Student: One aspartate on our target, a phage tail assembly chaperone, takes hydrogen bonds from three side chains of the starting minibinder.

The target sequence is: MNLEQLKKKGGVVADALVAKKVEWKHVDETGKEVTDKFTVHVRRHAFGAMELMHAGGEAERFKNARYLSASIMLGTDGGEELPFEDAVNLDPDLGILLLKAVNEVNNPPAKKSPRPKRSGTSSSLTA

The starting binder is: HFPYSDLELEAMAREEPAKYRRVLLDDIALYEYGRAKSRSPENRRDHSREAREHKRALREHDAAQ

Structure prediction before any mutation:
Amino acid sequence: MNLEQLKKKGGVVADALVAKKVEWKHVDETGKEVTDKFTVHVRRHAFGAMELMHAGGEAERFKNARYLSASIMLGTDGGEELPFEDAVNLDPDLGILLLKAVNEVNNPPAKKSPRPKRSGTSSSLTA
Amino acid sequence: HFPYSDLELEAMAREEPAKYRRVLLDDIALYEYGRAKSRSPENRRDHSREAREHKRALREHDAAQ
Repeated sequence: MNLEQLKKKGGVVADALVAKKVEWKHVDETGKEVTDKFTVHVRRHAFGAMELMHAGGEAERFKNARYLSASIMLGTDGGEELPFEDAVNLDPDLGILLLKAVNEVNNPPAKKSPRPKRSGTSSSLTA
Repeated sequence: HFPYSDLELEAMAREEPAKYRRVLLDDIALYEYGRAKSRSPENRRDHSREAREHKRALREHDAAQ
């Protein structure tokens, strides 16, 4: 295995954008419920970028807004960054929705299918 | 739990249980905030469900300690 083979097999992550469709349900200025459906482009972070996200996340203020700002690209082709100050001021429903979308790209569930619901933590042996 | 993976959370729960507990509490606070501020009945229900599921995970974690 050499570096070229490793890259061809996807072992070195290129800076890639993954299109995610989002459905934002909110209330407009007249009090009417509206649904906005649009696409955001999520950066797939490589090993070193994820290490930086973890380094400050627990103790750092606005950790979720920083994660969004580093991960969300806007515009038709994903050419527009989401500034940190705008991420801090997102609508609460939208901010939570975007966090879930970012995590689906960068931290997908360990299993590809819905897992069966389970009681207890690991097994009946934990007690 | 953002930006942690499932694998990282599982290891944290075993190796750093106080840190994992804080992560769960932060997520509960996030979803309770979302429920309190949301003007969408559907989104309020979704946030309430997420908060309940994380509270259950917290109880299971504390019971395993």

How are the candidates judged?

Tutor: Each is compared with its parent, the best design so far, and replaces it only by ranking higher. Every structure and binding effect here is computed, not measured. Swaps are always in the binder.

Student: Tyr31 rests against the target's Ile96 and Lys100, while Ala64 has no lasting contact. Say whether Tyr31→Glu with Ala64→Thr raises binding.

Tutor: It doesn't; predicted binding falls. Glu31 forms a salt bridge with Lys100 but leaves Ile96, and Thr64 stays free. The charge pair probably can't replace the ring's packing, though neither swap is tested alone.

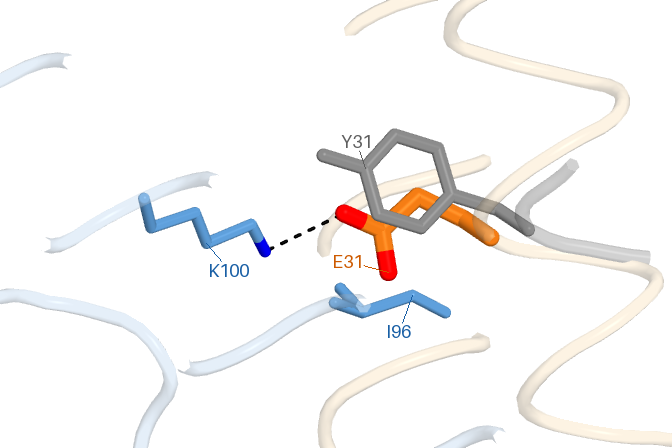
Tyr31→Glu is shown by Ile96 and Lys100, with the old side chain gray, the new one orange and target residues blue. Only one of the repeated predictions is pictured each time, with dashes for its possible hydrogen bonds; the discussion ignores those that don't recur across predictions.

Student: Glu8, in the first helix, only grazes the target's His54. Could Glu8→Asn weaken the interaction?

Tutor: Yes, it is predicted to. No reliable pose emerges, and so slight a contact doesn't explain the loss.

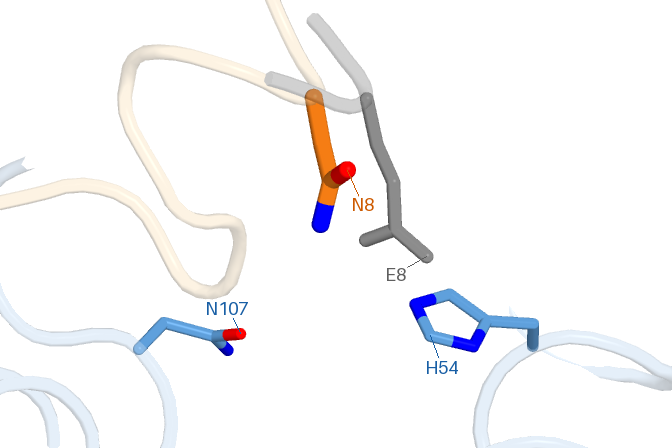
Glu8→Asn is overlaid on the parent's pose near target His54 and Asn107.

Student: Leu30, in the second helix, meets the target's Ile96, and loop residue Arg39 meets its Val27. What's the binding outcome of Leu30→Asn with Arg39→Lys?

Tutor: A large predicted reduction, with the binder's placement uncertain. A polar amide should suit Ile96 poorly, but the shorter Lys39 may contribute too.

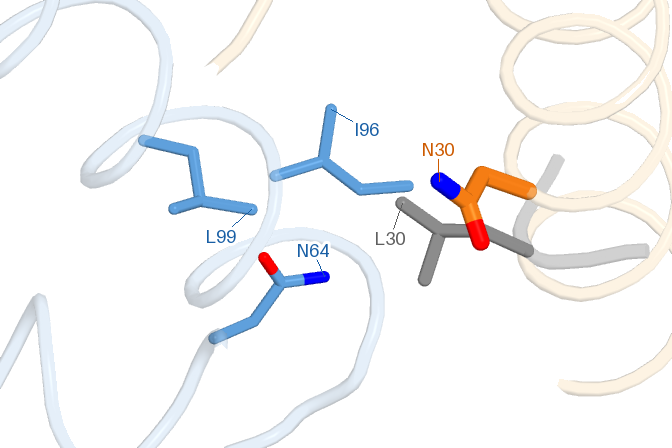
Leu30→Asn appears with target Asn64, Ile96 and Leu99.

Student: Lys19 lies against the target's Glu58. Say whether Lys19→Ala raises binding.

Tutor: It doesn't; modelled binding is flat. Ala19 just brushes Glu58, while binder Ser5 and Ser40 gain hydrogen bonds to target Asn107 and Glu33. The lysine seems dispensable.

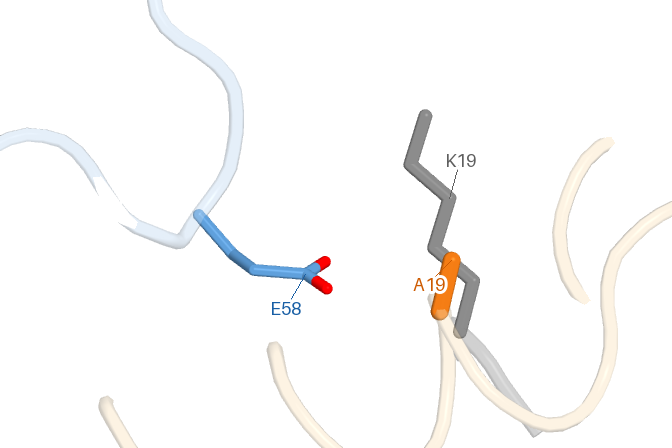
Lys19→Ala is drawn beside target Glu58.

Student: Glu50 pairs with the target's Lys100. Could Glu50→Gln, with Ala64→Leu away from the interface, weaken the interaction?

Tutor: Unlikely; it is expected to stay similar. Neither new residue holds a contact. The pose shifts, parting binder Tyr31 from Lys100 and bringing binder Phe2 and His54 against target Ala127 and Leu125, which may offset the lost salt bridge.

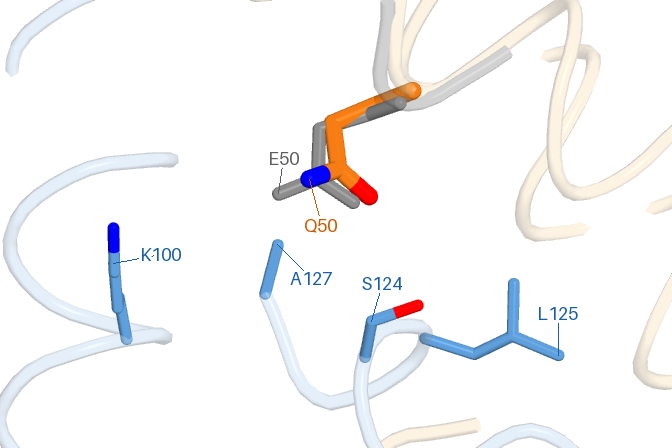
Glu50→Gln is shown with target Lys100, Leu125 and Ala127.

Student: Glu42 forms a salt bridge with the target's Lys25, and Lys19 touches its Glu58. What's the outcome of Lys19→Tyr with Glu42→Lys?

Tutor: A reduction in predicted binding, without a dependable pose. Lys42 might repel Lys25, but that can't be separated from the tyrosine's effect.

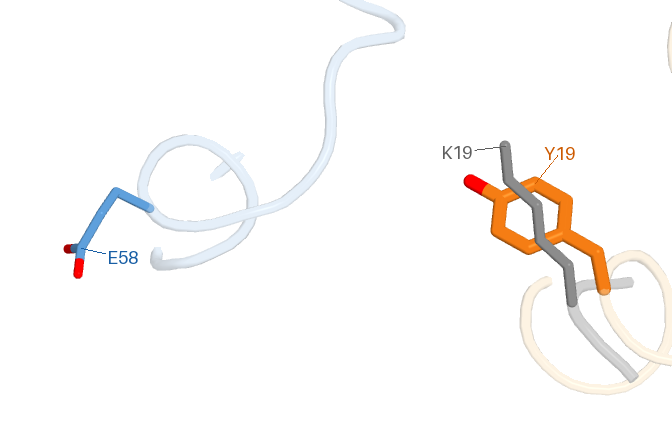
Lys19→Tyr appears beside target Glu58.

Student: Pro3 nestles against the target's Met53, His54 and Tyr67, with backbone hydrogen bonds to His54 and Asn107. Glu60 has no steady partner. Say whether Pro3→Gly with Glu60→Arg raises binding.

Tutor: It does in the prediction, and both swaps enter the parent. Gly3 gives up proline's packing, but its backbone bonds to target Asn103, and that of binder Ser5 to Asn107. A more flexible loop may settle better here. Arg60 finds no partner, though its charge could still matter.

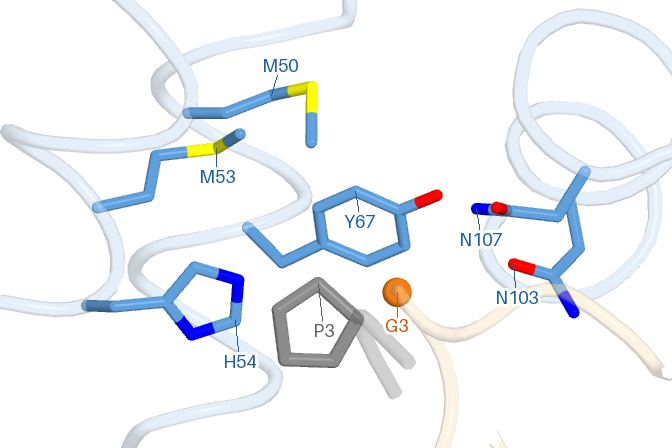
Pro3→Gly is shown among target Met53, His54, Tyr67, Asn103 and Asn107.

Student: His1 makes no lasting contact. Could His1→Trp weaken the interaction?

Tutor: Yes, modelled binding weakens. Trp1 presses on the target's His54 and Lys63, and the pose shifts. Accommodating the bulky ring may pull the binder from a better fit.

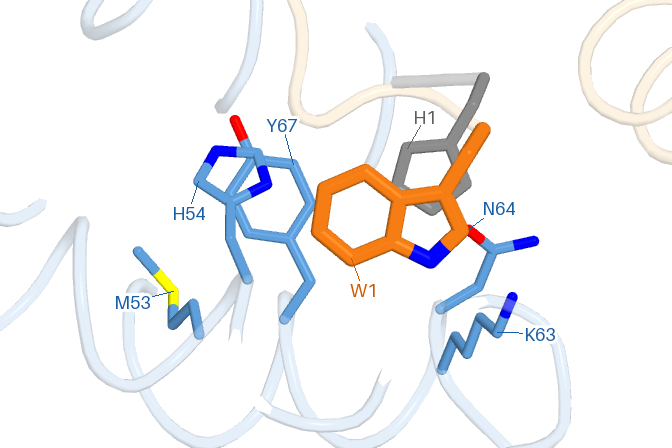
His1→Trp appears with target His54, Lys63 and Tyr67.

Student: Glu10 has no steady contact, while Tyr31 covers the target's Ile96 and Lys100. What's the binding outcome of Glu10→Asp with Tyr31→Trp?

Tutor: A large computed reduction, and no trustworthy pose. Tryptophan may be too big for that spot, and aspartate supports a helix less well than glutamate. Either could be responsible.

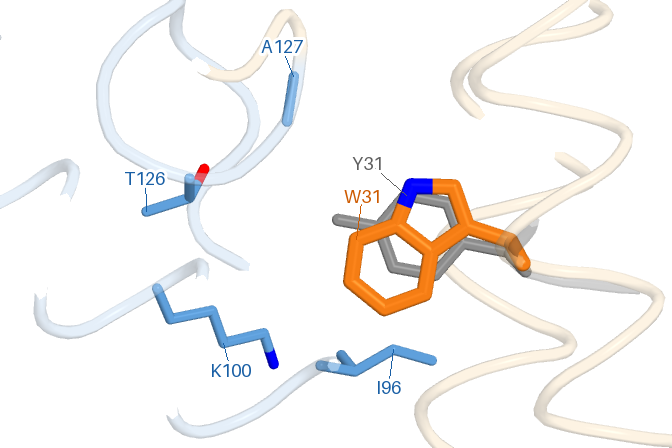
Tyr31→Trp is drawn with target Ile96 and Lys100.

Student: Lys19 now makes a salt bridge with the target's Glu58, and Leu30 still meets its Ile96. Say whether Lys19→Gly with Leu30→Phe raises binding.

Tutor: It doesn't; predicted binding drops sharply. Gly19 loses Glu58. Phe30 reaches target Asn64, Ile96 and Leu99, while target Lys100 trades binder Tyr31 for a salt bridge with Asp46. The ring may crowd its neighbors, or glycine may loosen the helix.

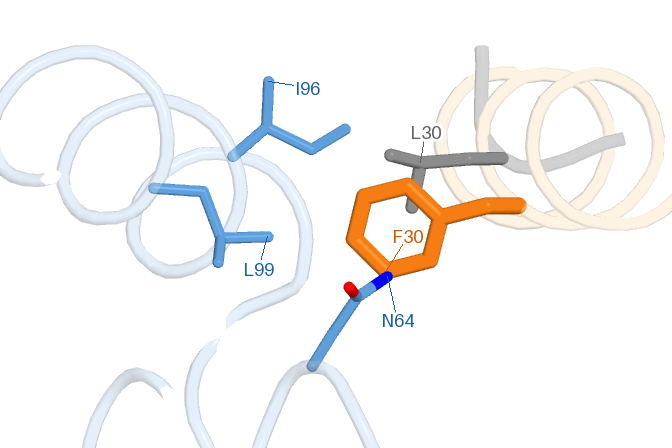
Leu30→Phe is shown against target Asn64, Ile96 and Leu99.

Student: Could Glu10→Ala, at that uncontacted position in the first helix, weaken the interaction?

Tutor: Unlikely; computed binding stays similar. Ala10 doesn't engage the target either, and alanine suits helices, so presumably little changes.

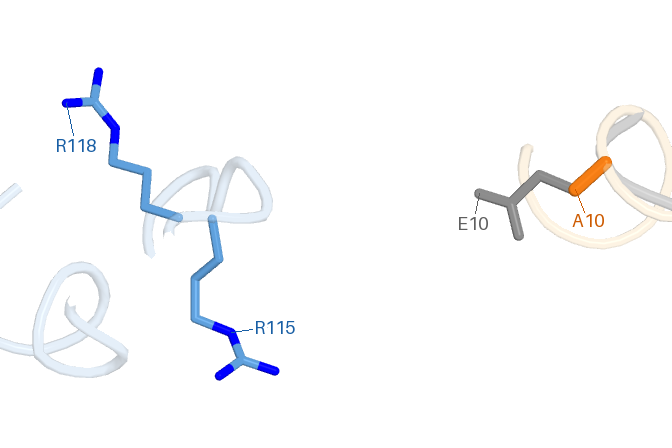
Glu10→Ala appears with target Arg115 and Arg118.

Student: Glu42 both leans on the target's Lys25 and pairs with its charge. What's the binding outcome of Glu42→Trp?

Tutor: No meaningful shift is predicted. Trp42 keeps the packing without the salt bridge, while binder Asp46 and Glu53 pick up target Lys100 and Arg115. A negative charge here looks optional.

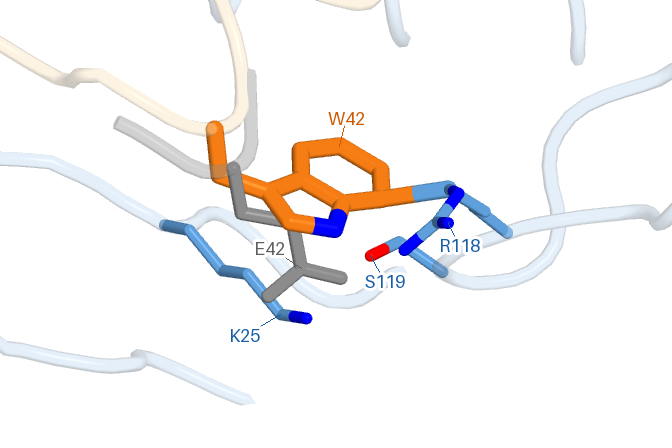
Glu42→Trp is drawn with target Lys25, Arg118 and Ser119.

Student: His1 is still without a partner. Say whether His1→Gly raises binding.

Tutor: It does, by prediction, so Gly1 joins the parent. It only skims the target's Asn103, too little to explain the gain. Given the tryptophan result, this terminus may simply prefer less bulk.

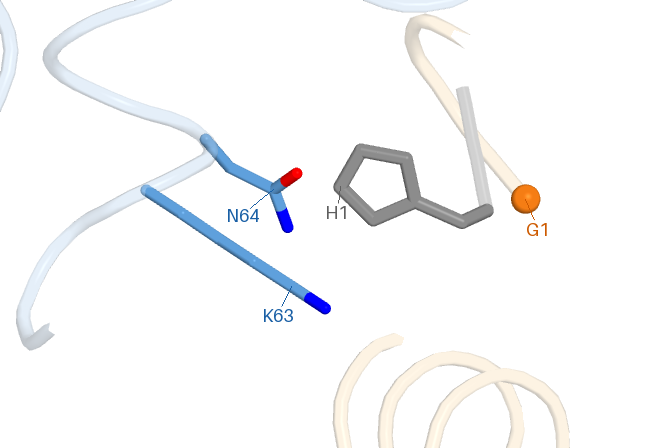
His1→Gly is shown near target Lys63 and Asn64.

Student: Phe2 sits among the target's Tyr67, Leu99, Lys100 and Asn103, and Arg22 pairs with its Glu58. Could Phe2→Leu with Arg22→Pro weaken the interaction?

Tutor: Yes, the predicted loss is large. Leu2 keeps only Lys100, and Pro22 loses Glu58. The pose shifts: binder Gly3 loses its hydrogen bonds, and Tyr4 moves from target His54 to Asn107 and Pro109. The phenyl ring probably anchors this loop, but proline could also disrupt the second helix.

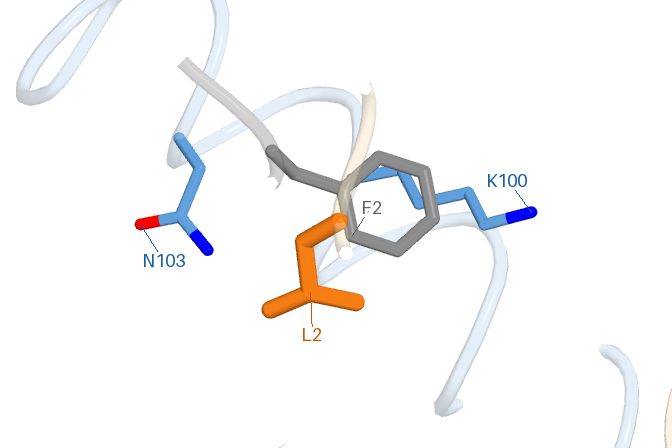
Phe2→Leu appears by target Lys100 and Asn103, with the parent overlaid on the new pose.

Student: Ser38, in a loop, hydrogen-bonds to that target aspartate, Asp93. What's the binding outcome of Ser38→Tyr?

Tutor: A large predicted reduction, with no convincing pose. Serine's short reach probably sets its hydroxyl right by the carboxylate, in a space too tight for tyrosine.

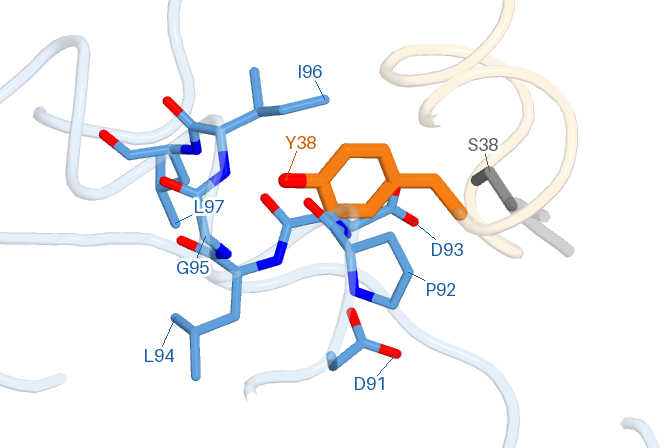
Ser38→Tyr is overlaid on the parent's pose near target Pro92, Asp93 and Ile96.

Student: Nearby, Ser40 hydrogen-bonds to the target's Glu33. Say whether Ser40→Val raises binding.

Tutor: It does in the model, and Val40 is carried forward. It exchanges that bond for packing against Lys25 and His26 on a target strand. Covering this surface may be worth more than a hydrogen bond that water can replace.

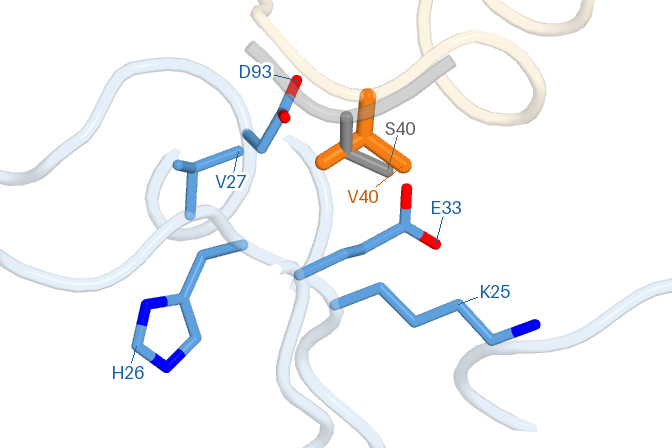
Ser40→Val is shown with target Lys25, His26 and Glu33.

Student: Asp26 lies against the target's Lys63 and forms a salt bridge with it. Could Asp26→Pro weaken the interaction?

Tutor: Yes, it is expected to weaken it greatly. The pose is uncertain, but proline removes the charge and probably distorts the second helix.

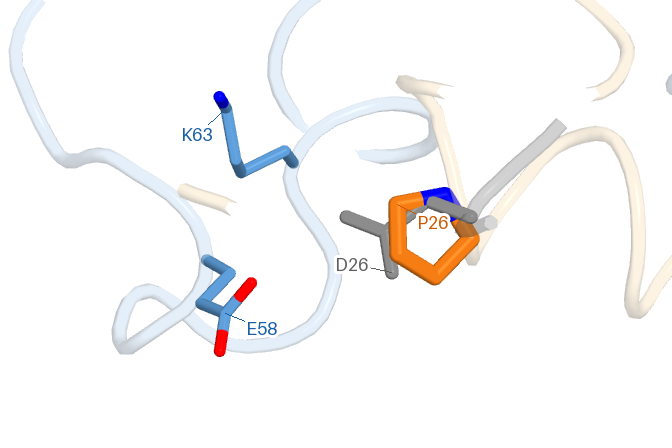
Asp26→Pro appears with target Glu58 and Lys63.

Student: Which candidate ranks highest overall?

Tutor: The one carrying His1→Gly, Pro3→Gly, Ser40→Val and Glu60→Arg. It is predicted to bind far better than the start, with a confidently modelled interface.

Its sequence is: GFGYSDLELEAMAREEPAKYRRVLLDDIALYEYGRAKSRVPENRRDHSREAREHKRALRRHDAAQ

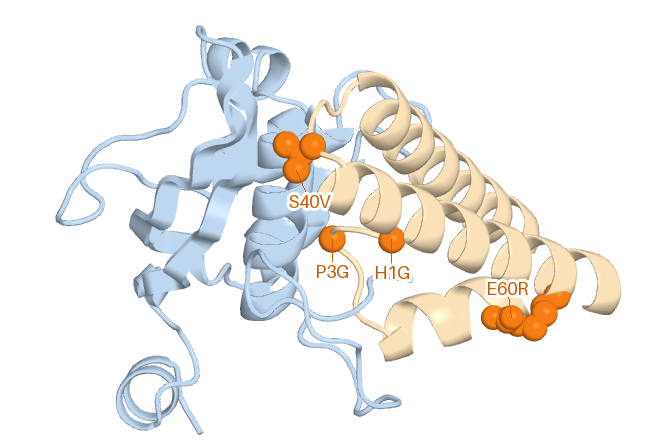
The whole complex shows the target in pale blue and the binder in pale orange, with side chains changed from the start as orange spheres.

Student: So what does this target want from a binder?

Tutor: The predictions favor well-sized hydrophobic side chains on its helices: binder Phe2 against Tyr67 and Leu99, and Leu30 and Tyr31 against Ile96. Those positions change only in paired swaps, so their individual importance is inferred. The target's Asp93 takes polar partners, a small Ser38 alongside Asn43 and His47, and its Lys63 pairs with the binder's acidic Asp26.

They also favor glycines at binder positions 1 and 3, in a loop whose backbone bonds to target His54, Asn103 and Asn107, and a compact nonpolar Val40 against the strand. The binder's charges at 19, 42 and 50 appear less important. The predictions argue against bulky rings at 1 and 38 and proline in the second helix, and more tentatively against enlarging 30 or 31, making them strongly polar, or placing a positive charge opposite the target's Lys25.